Scientist: Which surface of the plasmid stabilization protein, a bacterial protein, does this minibinder cover? Here are the sequences.
Target: MKILFSKKAEKYLASLPPRIALHILDRIQKIPEGDIKPLSGRKGEYRLRMGKYRVLFFIEKEDIYVVKIDTRGDIYKH
Starting binder: MKRFRALFSKAKNADEAWDLYFENSDEFYDEDVEAKLKAKKASKKGKGKSEEELYDEAEDEVTAEFSEVENYLMKLAARFEARKNQ

In silico complex, binder last:
Amino acid sequence: MKILFSKKAEKYLASLPPRIALHILDRIQKIPEGDIKPLSGRKGEYRLRMGKYRVLFFIEKEDIYVVKIDTRGDIYKH
Amino acid sequence: MKRFRALFSKAKNADEAWDLYFENSDEFYDEDVEAKLKAKKASKKGKGKSEEELYDEAEDEVTAEFSEVENYLMKLAARFEARKNQ
């Protein structure tokens, strides 16, 4: 299982305090553990929730593709 | 903010403060959202709004509050590091 990040997700992580970024990365590596829900109407797309943070990802061929990381409410706006 | 500050007062270094934040943040976030949602449903402001709208408002408000907690924690952690260098 590989975890790949979009440019937007990488940029967002780089903007965070390192301790927060490391925590988010640790939680992503533990998928499918955590508060994860599928997105309505999109097959294979999921949302991981961590406090105020949301991680949008999809799974393809057993690999995890992180599309976007943001706070709640803004994760769909792009 | 009060309960996080009470927790952070027990921390002896930056790592302990961050650990306390992460150990509690998911549960505290959900509790605070539920409390705000209940208050909104009980008030006149909830009239004419769907439960989804009230939930979104509650999440927005708690998210803003947790951003303030993170700012406070960053300042606290910086103070711990400055003391080590003295």

Colleague: It covers a strongly basic face with a few greasy spots. The target offers R19, I20, H23 and R27 on helices, R49, M50, Y53 and R54 on strands, and P17, G51, K52, T71 and R72 on loops. The binder meets it with two helices. On helix 2, W18 and F22 lie against R19 and I20, Y29 covers G51 and K52, and D19, D26 and D30 pair with R19, R27 and R49. On helix 3, E59 and D60 reach R72, T63 and S67 touch K52, E70 holds K52 and Y53, and M74 meets P17. Structures and outcomes alike are computed: the rankings reflect predictions about the interface, not measured binding.

Scientist: The first design has three changes, F22Y and D26E on helix 2 and D56N on helix 3. Which way does binding go?

Colleague: Predicted binding deteriorates, so the start remains the best design so far. Y22 still touches I20 and H23 and hydrogen-bonds to the backbone of R19 and I20. E26 keeps the R27 salt bridge but loses the hydrogen bond to G51's backbone, and N56 gains one to R72. D19 also loses its salt bridge with R19. Perhaps the added hydroxyl suits a greasy spot poorly, but the three changes can't be separated.

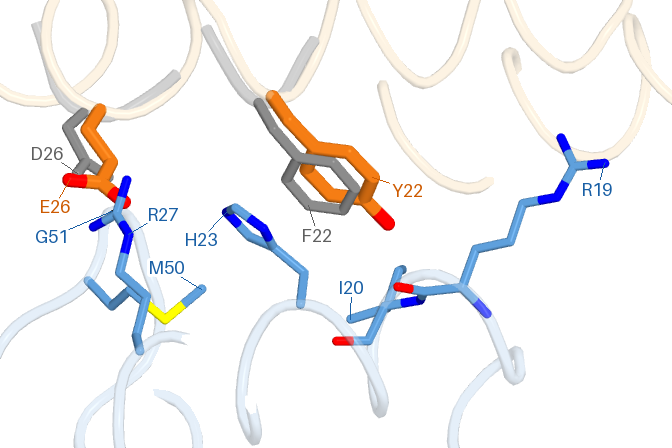
Close-up of F22Y and D26E near the target's R19, I20, H23, R27, M50 and G51, with old side chains gray, new ones orange and target residues blue. Dashes in these pictures mark polar contacts in a single prediction; only those that persist from model to model count as bonds in the text.

Scientist: From the same start, F22Y comes with Y29R on helix 2 and E70Q on helix 3. Is that a step backward?

Colleague: Yes, a large one by prediction, and the start stays in place. The model finds no dependable placement for this complex, so the new contacts can't be read. What is at stake is clear: Y29 covers G51 and K52, and E70 forms a salt bridge with K52. R29 puts positive charge near K52 and Q70 gives up a negative one, a plausible handicap on a basic surface.

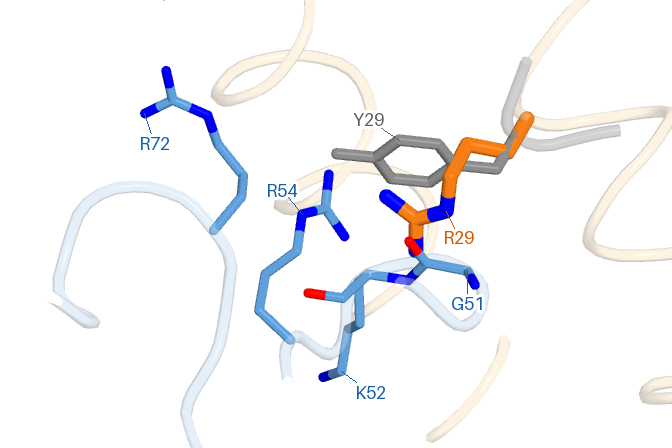
Close-up of Y29R laid onto the earlier design's pose, with the target's G51, K52, R54 and R72.

Scientist: Next, W18E and F22D on helix 2 with T63D on helix 3. Does this design outperform the start?

Colleague: No, it is predicted to underperform badly, and the start is kept. Again no reliable pose emerges. W18 and F22 are the aromatic cover over R19 and I20, with F22 also on H23. Acids could in principle attract R19, but they can't replace that greasy surface against I20, which is a likely reason for the drop.

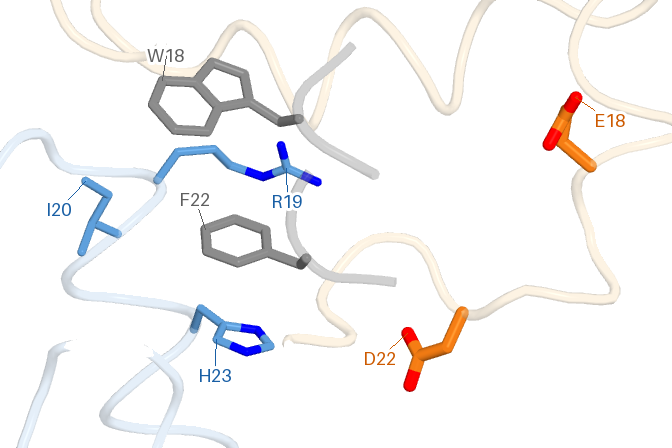
Close-up of W18E and F22D laid onto the earlier design's pose, with the target's R19, I20 and H23.

Scientist: What about trimming to alanine: D15A on helix 2, S67A and E70A on helix 3? Is it a stronger binder?

Colleague: No, far weaker by prediction, so the start holds. The pose is unreliable here too. Before the changes, S67 hydrogen-bonds to K52, while E70 touches I20, K52 and Y53 and carries a salt bridge to K52. D15 only grazes R19. Alanine can't supply the lost charge or side-chain hydrogen bonds, which probably matters most around K52.

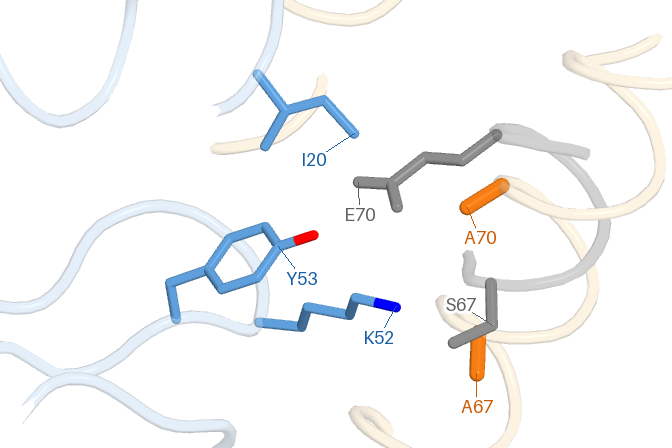
Close-up of E70A and S67A, with the target's I20, K52 and Y53.

Scientist: Now three helix 2 changes, W18F, S25M and Y29F. Do they help or hurt?

Colleague: They help, by prediction, and this becomes the best design so far. F18 still covers R19 and I20, and F29 still covers G51 and K52. M25 now lies on M50 and G51, where S25 makes only slight contact with G51. D19's salt bridge with R19 disappears, yet the design ranks higher. The extra greasy contact with M50 may contribute, though no single change can take the credit.

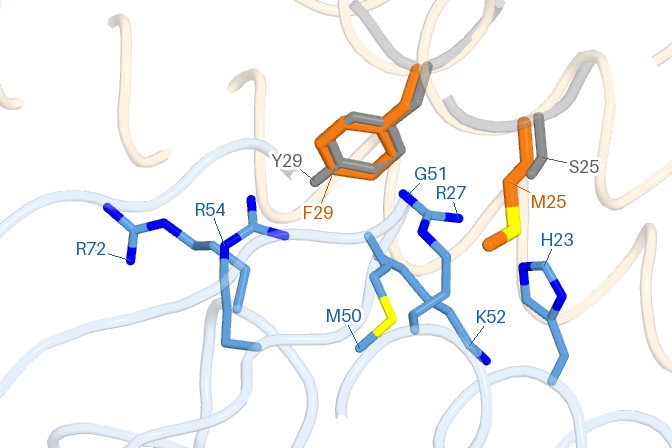
Close-up of Y29F and S25M, with the target's H23, R27, M50, G51, K52, R54 and R72.

Scientist: On that new best, F18Q and F29T change helix 2 and E70I changes helix 3. Which direction?

Colleague: Sharply downward in the predictions, so the new best stays. No trustworthy pose supports the variant. Q18 and T29 replace two aromatic rings, one over R19 and I20, the other over G51 and K52. I70 removes the charge that pairs with K52. Losing both greasy cover and a matched charge fits the result, without showing which loss dominates.

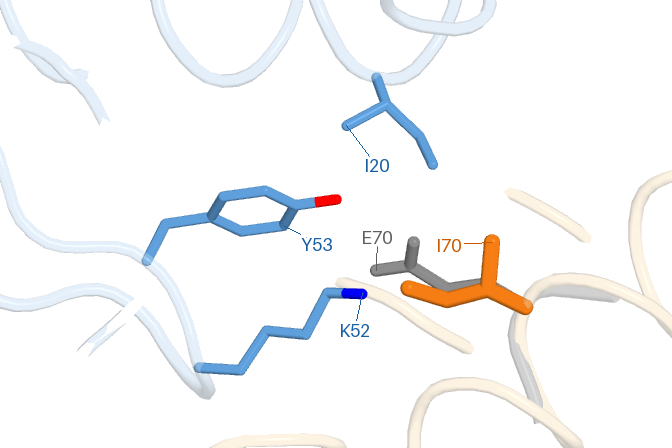
Close-up of E70I laid onto the earlier design's pose, with the target's I20, K52 and Y53.

Scientist: Then F22T and D30Q on helix 2, with E59W on helix 3. Would that be a step backward?

Colleague: Yes, binding is predicted to be far worse, and the best design is unchanged. W59 gains plenty, touching R49, K52, R54 and G73 and hydrogen-bonding to T71's backbone, but E59's salt bridges with R54 and R72 go. T22 keeps H23 and loses I20, while Q30 loses the salt bridge with R49. The broad new contact evidently doesn't make up for the whole set of changes, perhaps because so much charge pairing is gone.

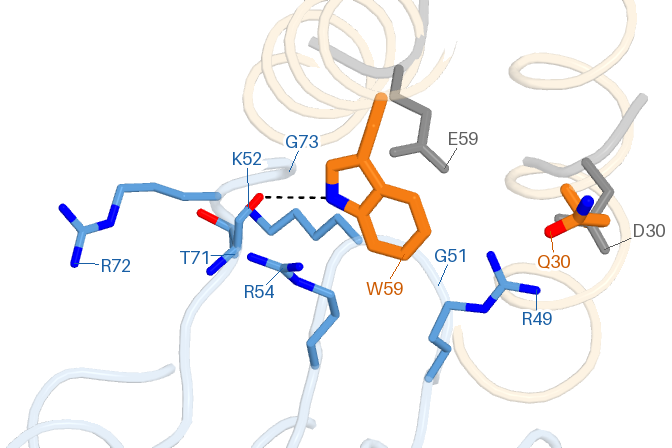
Close-up of E59W and D30Q, with the target's R49, G51, K52, R54, T71, R72 and G73.

Scientist: Still on the same best, F18H on helix 2 goes with D56G and E59P on helix 3. Does it outperform?

Colleague: No, it falls far short in the predictions and isn't carried forward. The pose is too uncertain to read. Beforehand, F18 covers R19 and I20, D56 pairs with R72, and E59 pairs with R54 and R72. Glycine and proline both tend to disrupt helices, so helix 3 may suffer as well as its charge pairing.

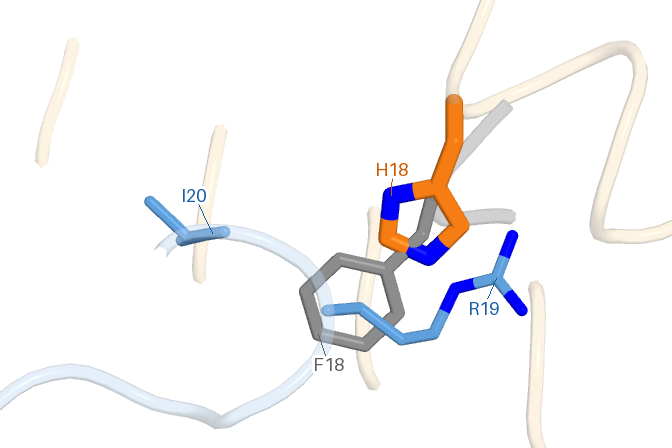
Close-up of F18H, with the target's R19 and I20.

Scientist: How about F29L and D30F on helix 2, plus E59N on helix 3? Stronger?

Colleague: Weaker, by prediction, though not drastically, so the best design stands. L29 keeps G51 and K52. F30 has no lasting contact where D30 pairs with R49, and N59 trades its salt bridges for hydrogen bonds to R54 and T71's backbone. Elsewhere, E52 gains a salt bridge with the target's K77. The lost acids at 30 and 59 are a reasonable suspect on such a basic surface.

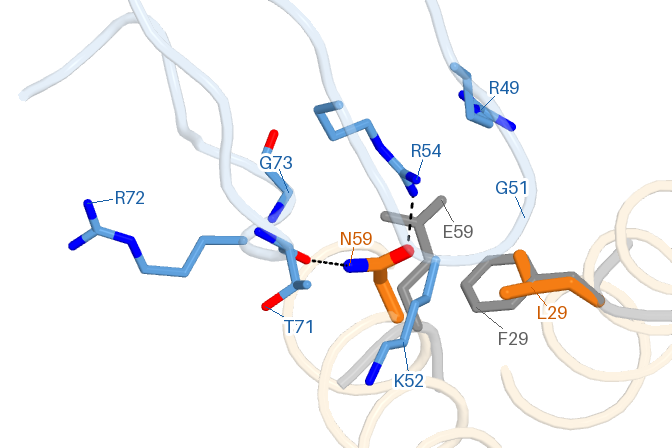
Close-up of E59N and F29L, with the target's R49, G51, K52, R54, T71, R72 and G73.

Scientist: F22L on helix 2, S67N and E68M on helix 3: help or hurt?

Colleague: Neither; the predictions rank it about level, and the existing best is kept. L22 holds H23 but gives up I20. N67 keeps the hydrogen bond to K52, and position 68 touches nothing before or after. F18 gains P17, and D19 regains its salt bridge with R19. Those gains may offset the loss at I20.

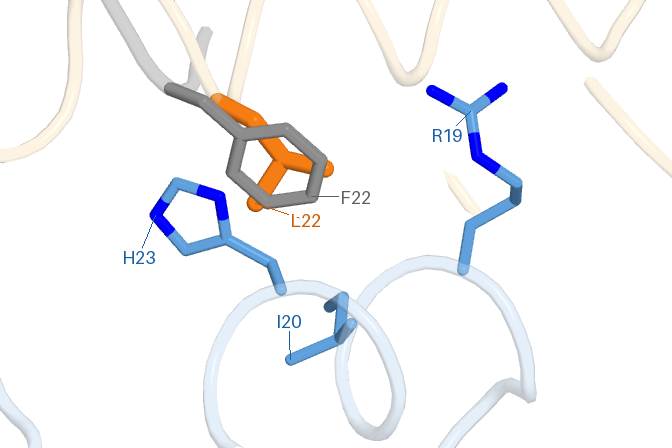
Close-up of F22L, with the target's R19, I20 and H23.

Scientist: Next, D19N on helix 2 with T63V and S67D on helix 3. Which way does binding move?

Colleague: Upward, by prediction, and this is the new best design so far. D67 forms a salt bridge with K52 where S67 has a hydrogen bond. V63 stays on K52 but leaves T71, and position 19 has no steady contact either way. An acid facing a lysine is an attractive explanation, but the changes come as a set.

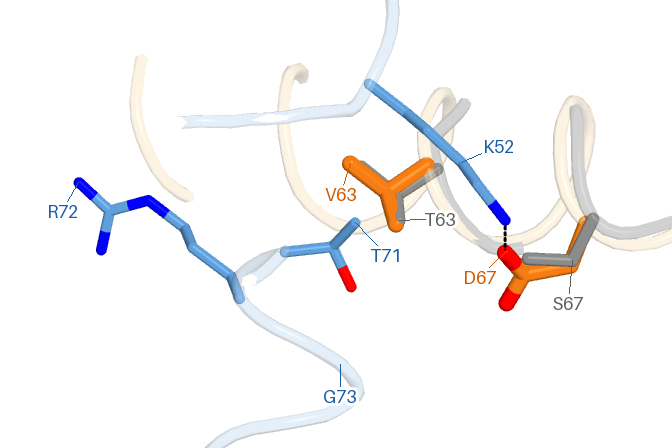
Close-up of T63V and S67D, with the target's K52, T71, R72 and G73.

Scientist: From there, M25R on helix 2 and E59D and D67M on helix 3. A step backward?

Colleague: Yes, and a big one in the predictions, so the best design is retained. R25 still touches M50 and G51 but sits near R27, another positive charge. D59 keeps R54 and loses R49. M67 still lies on K52 without the salt bridge. Repulsion at R27 and weaker charge pairing both fit the decline.

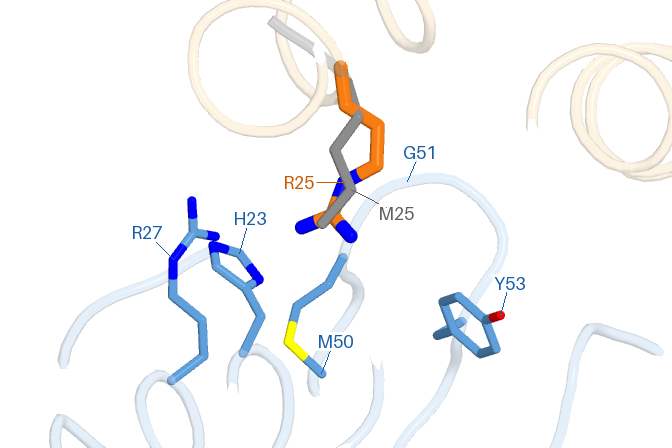
Close-up of M25R, with the target's H23, R27, M50, G51 and Y53.

Scientist: Try E27R on helix 2 with Y55R and E59Y on helix 3. Does this outperform the best design so far?

Colleague: Yes, it is predicted to outperform, and it takes over as the best. Y59 swaps salt bridges with R49 and R54 for a hydrogen bond to R54, another to T71's backbone, and contact with R54, T71, R72 and G73. R55 loses a hydrogen bond to R49, R27 of the binder touches nothing steadily, and F18 leaves I20. The broad aromatic contact at 59 may outweigh those losses, but it isn't tested alone.

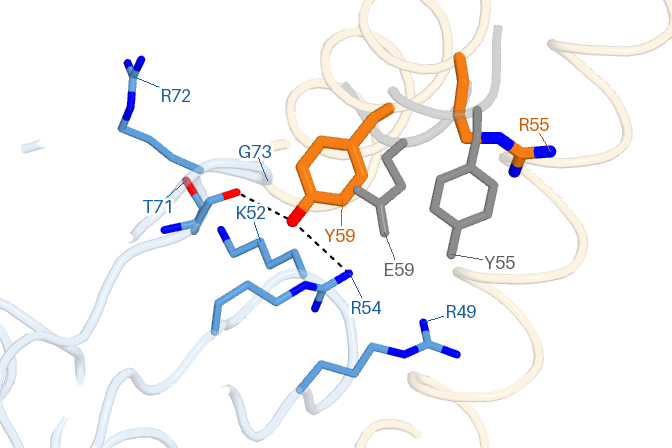
Close-up of E59Y and Y55R, with the target's R49, K52, R54, T71, R72 and G73.

Scientist: On this one, F22D and D30E alter helix 2 and D67K alters helix 3. Stronger?

Colleague: No, far weaker by prediction, and the best design doesn't change. D22 gains a salt bridge with the target's R27 and keeps H23, but loses I20. E30 still pairs with R49. K67 sets a positive charge near K52 in place of a salt bridge, and F66 loses K52. Like charges at 67 and lost greasy contact at 22 are both likely burdens.

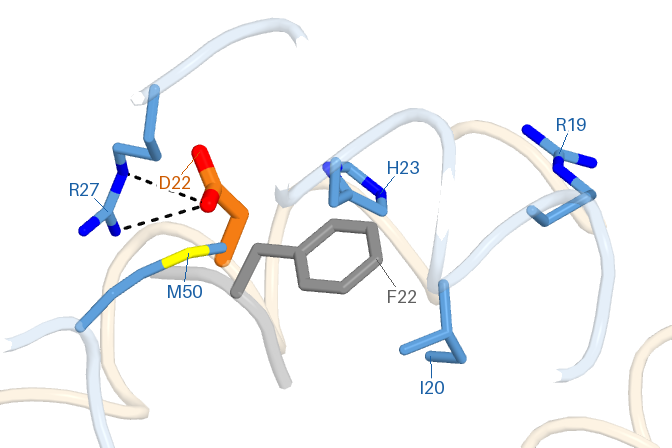
Close-up of F22D, with the target's R19, I20, H23, R27 and M50.

Scientist: Three helix 2 changes now: F18E, F22Y and F29G. Help or hurt?

Colleague: They hurt, severely, in the predictions; the best design carries on. No dependable pose is available. The three phenylalanines cover R19, then I20 and H23, then G51 and K52. Glycine has no side chain to cover anything, and E18 and Y22 are more polar, so a loss of greasy contact is the simplest reading.

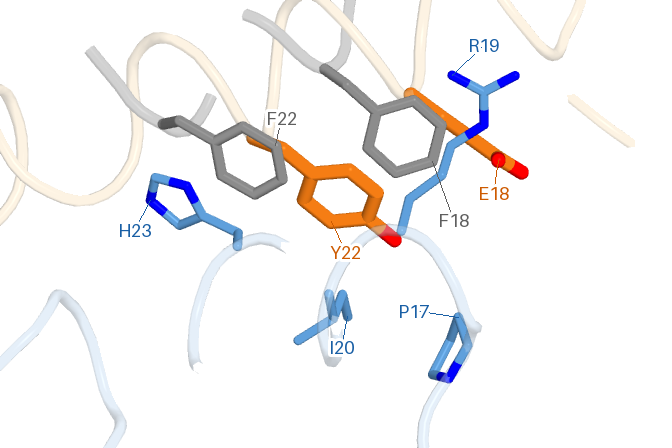
Close-up of F22Y and F18E, with the target's P17, R19, I20 and H23.

Scientist: And F22V, D26N and D30E, all on helix 2?

Colleague: Predicted binding drops a long way, so nothing is carried forward. V22 keeps H23 but not I20. N26 still touches M50 and hydrogen-bonds to G51's backbone, yet loses the salt bridge with the target's R27. E30 has no steady contact, so R49 loses its partner. Two missing salt bridges probably count, even though F18 and Y21 gain contact with I20.

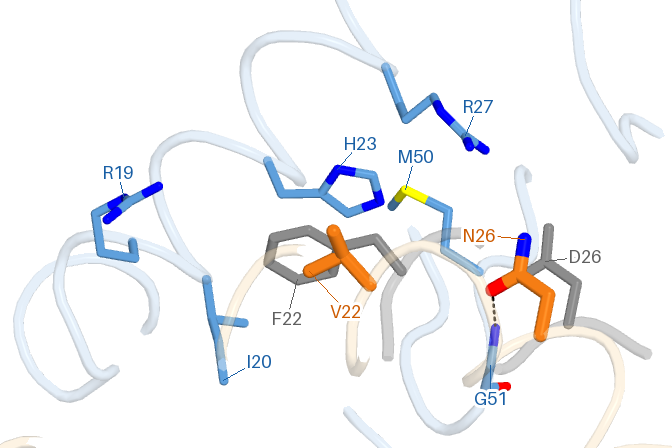
Close-up of D26N and F22V, with the target's R19, I20, H23, R27, M50 and G51.

Scientist: F18E and F22Y again, this time with Y59H on helix 3. Does it beat the best design so far?

Colleague: No, it is predicted to be much worse, and the best design stays. E18 gains a salt bridge with R19, so that pairing alone doesn't rescue the set. Y22 keeps H23 and loses I20. H59 retains T71's backbone and G73 but loses R54 and R72, so its smaller reach may be part of the problem.

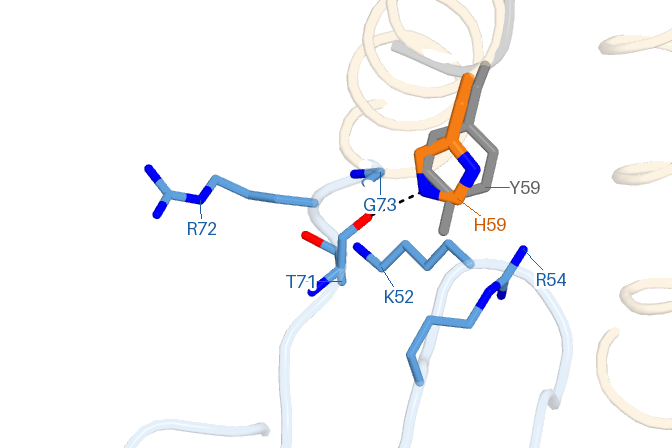
Close-up of Y59H, with the target's K52, R54, T71, R72 and G73.

Scientist: A greasy set on helix 2: A14L, M25I and F29L. Is it a stronger binder?

Colleague: No, far weaker by prediction, and the best design is unchanged. L14 gains R19, and L29 keeps G51 and K52. I25 keeps G51 but loses M50, while D26 also leaves M50 and F66 leaves K52. The lost contact at M50 is suggestive, but the contacts don't fully explain so large a fall.

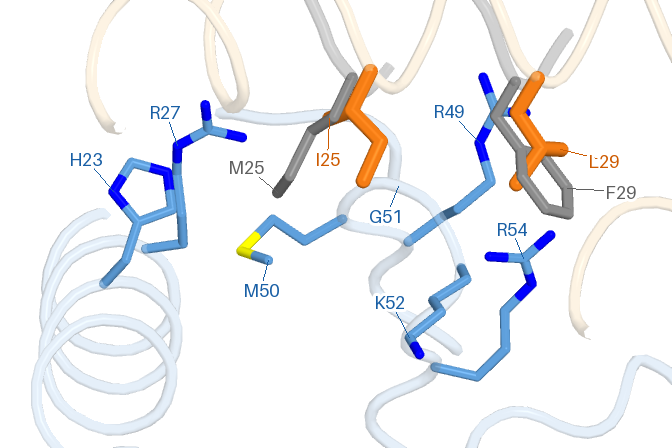
Close-up of F29L and M25I, with the target's H23, R27, R49, M50, G51, K52 and R54.

Scientist: So which design is the overall best, and how does it compare with the start?

Colleague: The one that brought in E27R, Y55R and E59Y, on top of W18F, D19N, S25M, Y29F, T63V and S67D. It is predicted to bind far better than the start, though whether it really binds is unknown.
Final binder: MKRFRALFSKAKNADEAFNLYFENMDRFFDEDVEAKLKAKKASKKGKGKSEEELRDEAYDEVVAEFDEVENYLMKLAARFEARKNQ

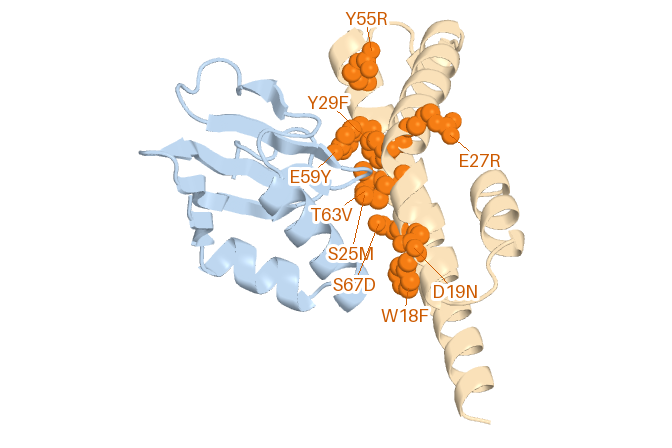
The whole final complex, with the target pale blue, the binder pale orange, and the side chains that differ from the start as orange spheres.

Scientist: What does this target want from a binder?

Colleague: The predictions favor greasy side chains on helix 2, with acids between them. Keep F22 over I20 and H23: leucine there sits in a set that comes out level, while every set with tyrosine, aspartate, threonine or valine ranks lower. Keep an aromatic at 18 by R19 and at 29 over G51 and K52; polar replacements at both appear only in losing sets, as does leucine at 29. M25 suits M50 and G51, and arginine or isoleucine there comes with losses.

For charge, D26 faces the target's R27 and D30 faces R49. Even glutamate at either position appears only in weaker sets. On helix 3, E70 serves K52 and Y53, and no set that replaces it holds up. D67 also suits K52; avoid lysine there. At 59, tyrosine looks best for reaching R54, T71, R72 and G73, but tryptophan, also aromatic, sits in a losing set, so a big ring isn't enough by itself.

Above all, avoid adding positive charge beside the target's arginines and lysine, or swapping the greasy contacts for polar ones. Since the changes always come in groups, these are leanings for each position, not proven single effects.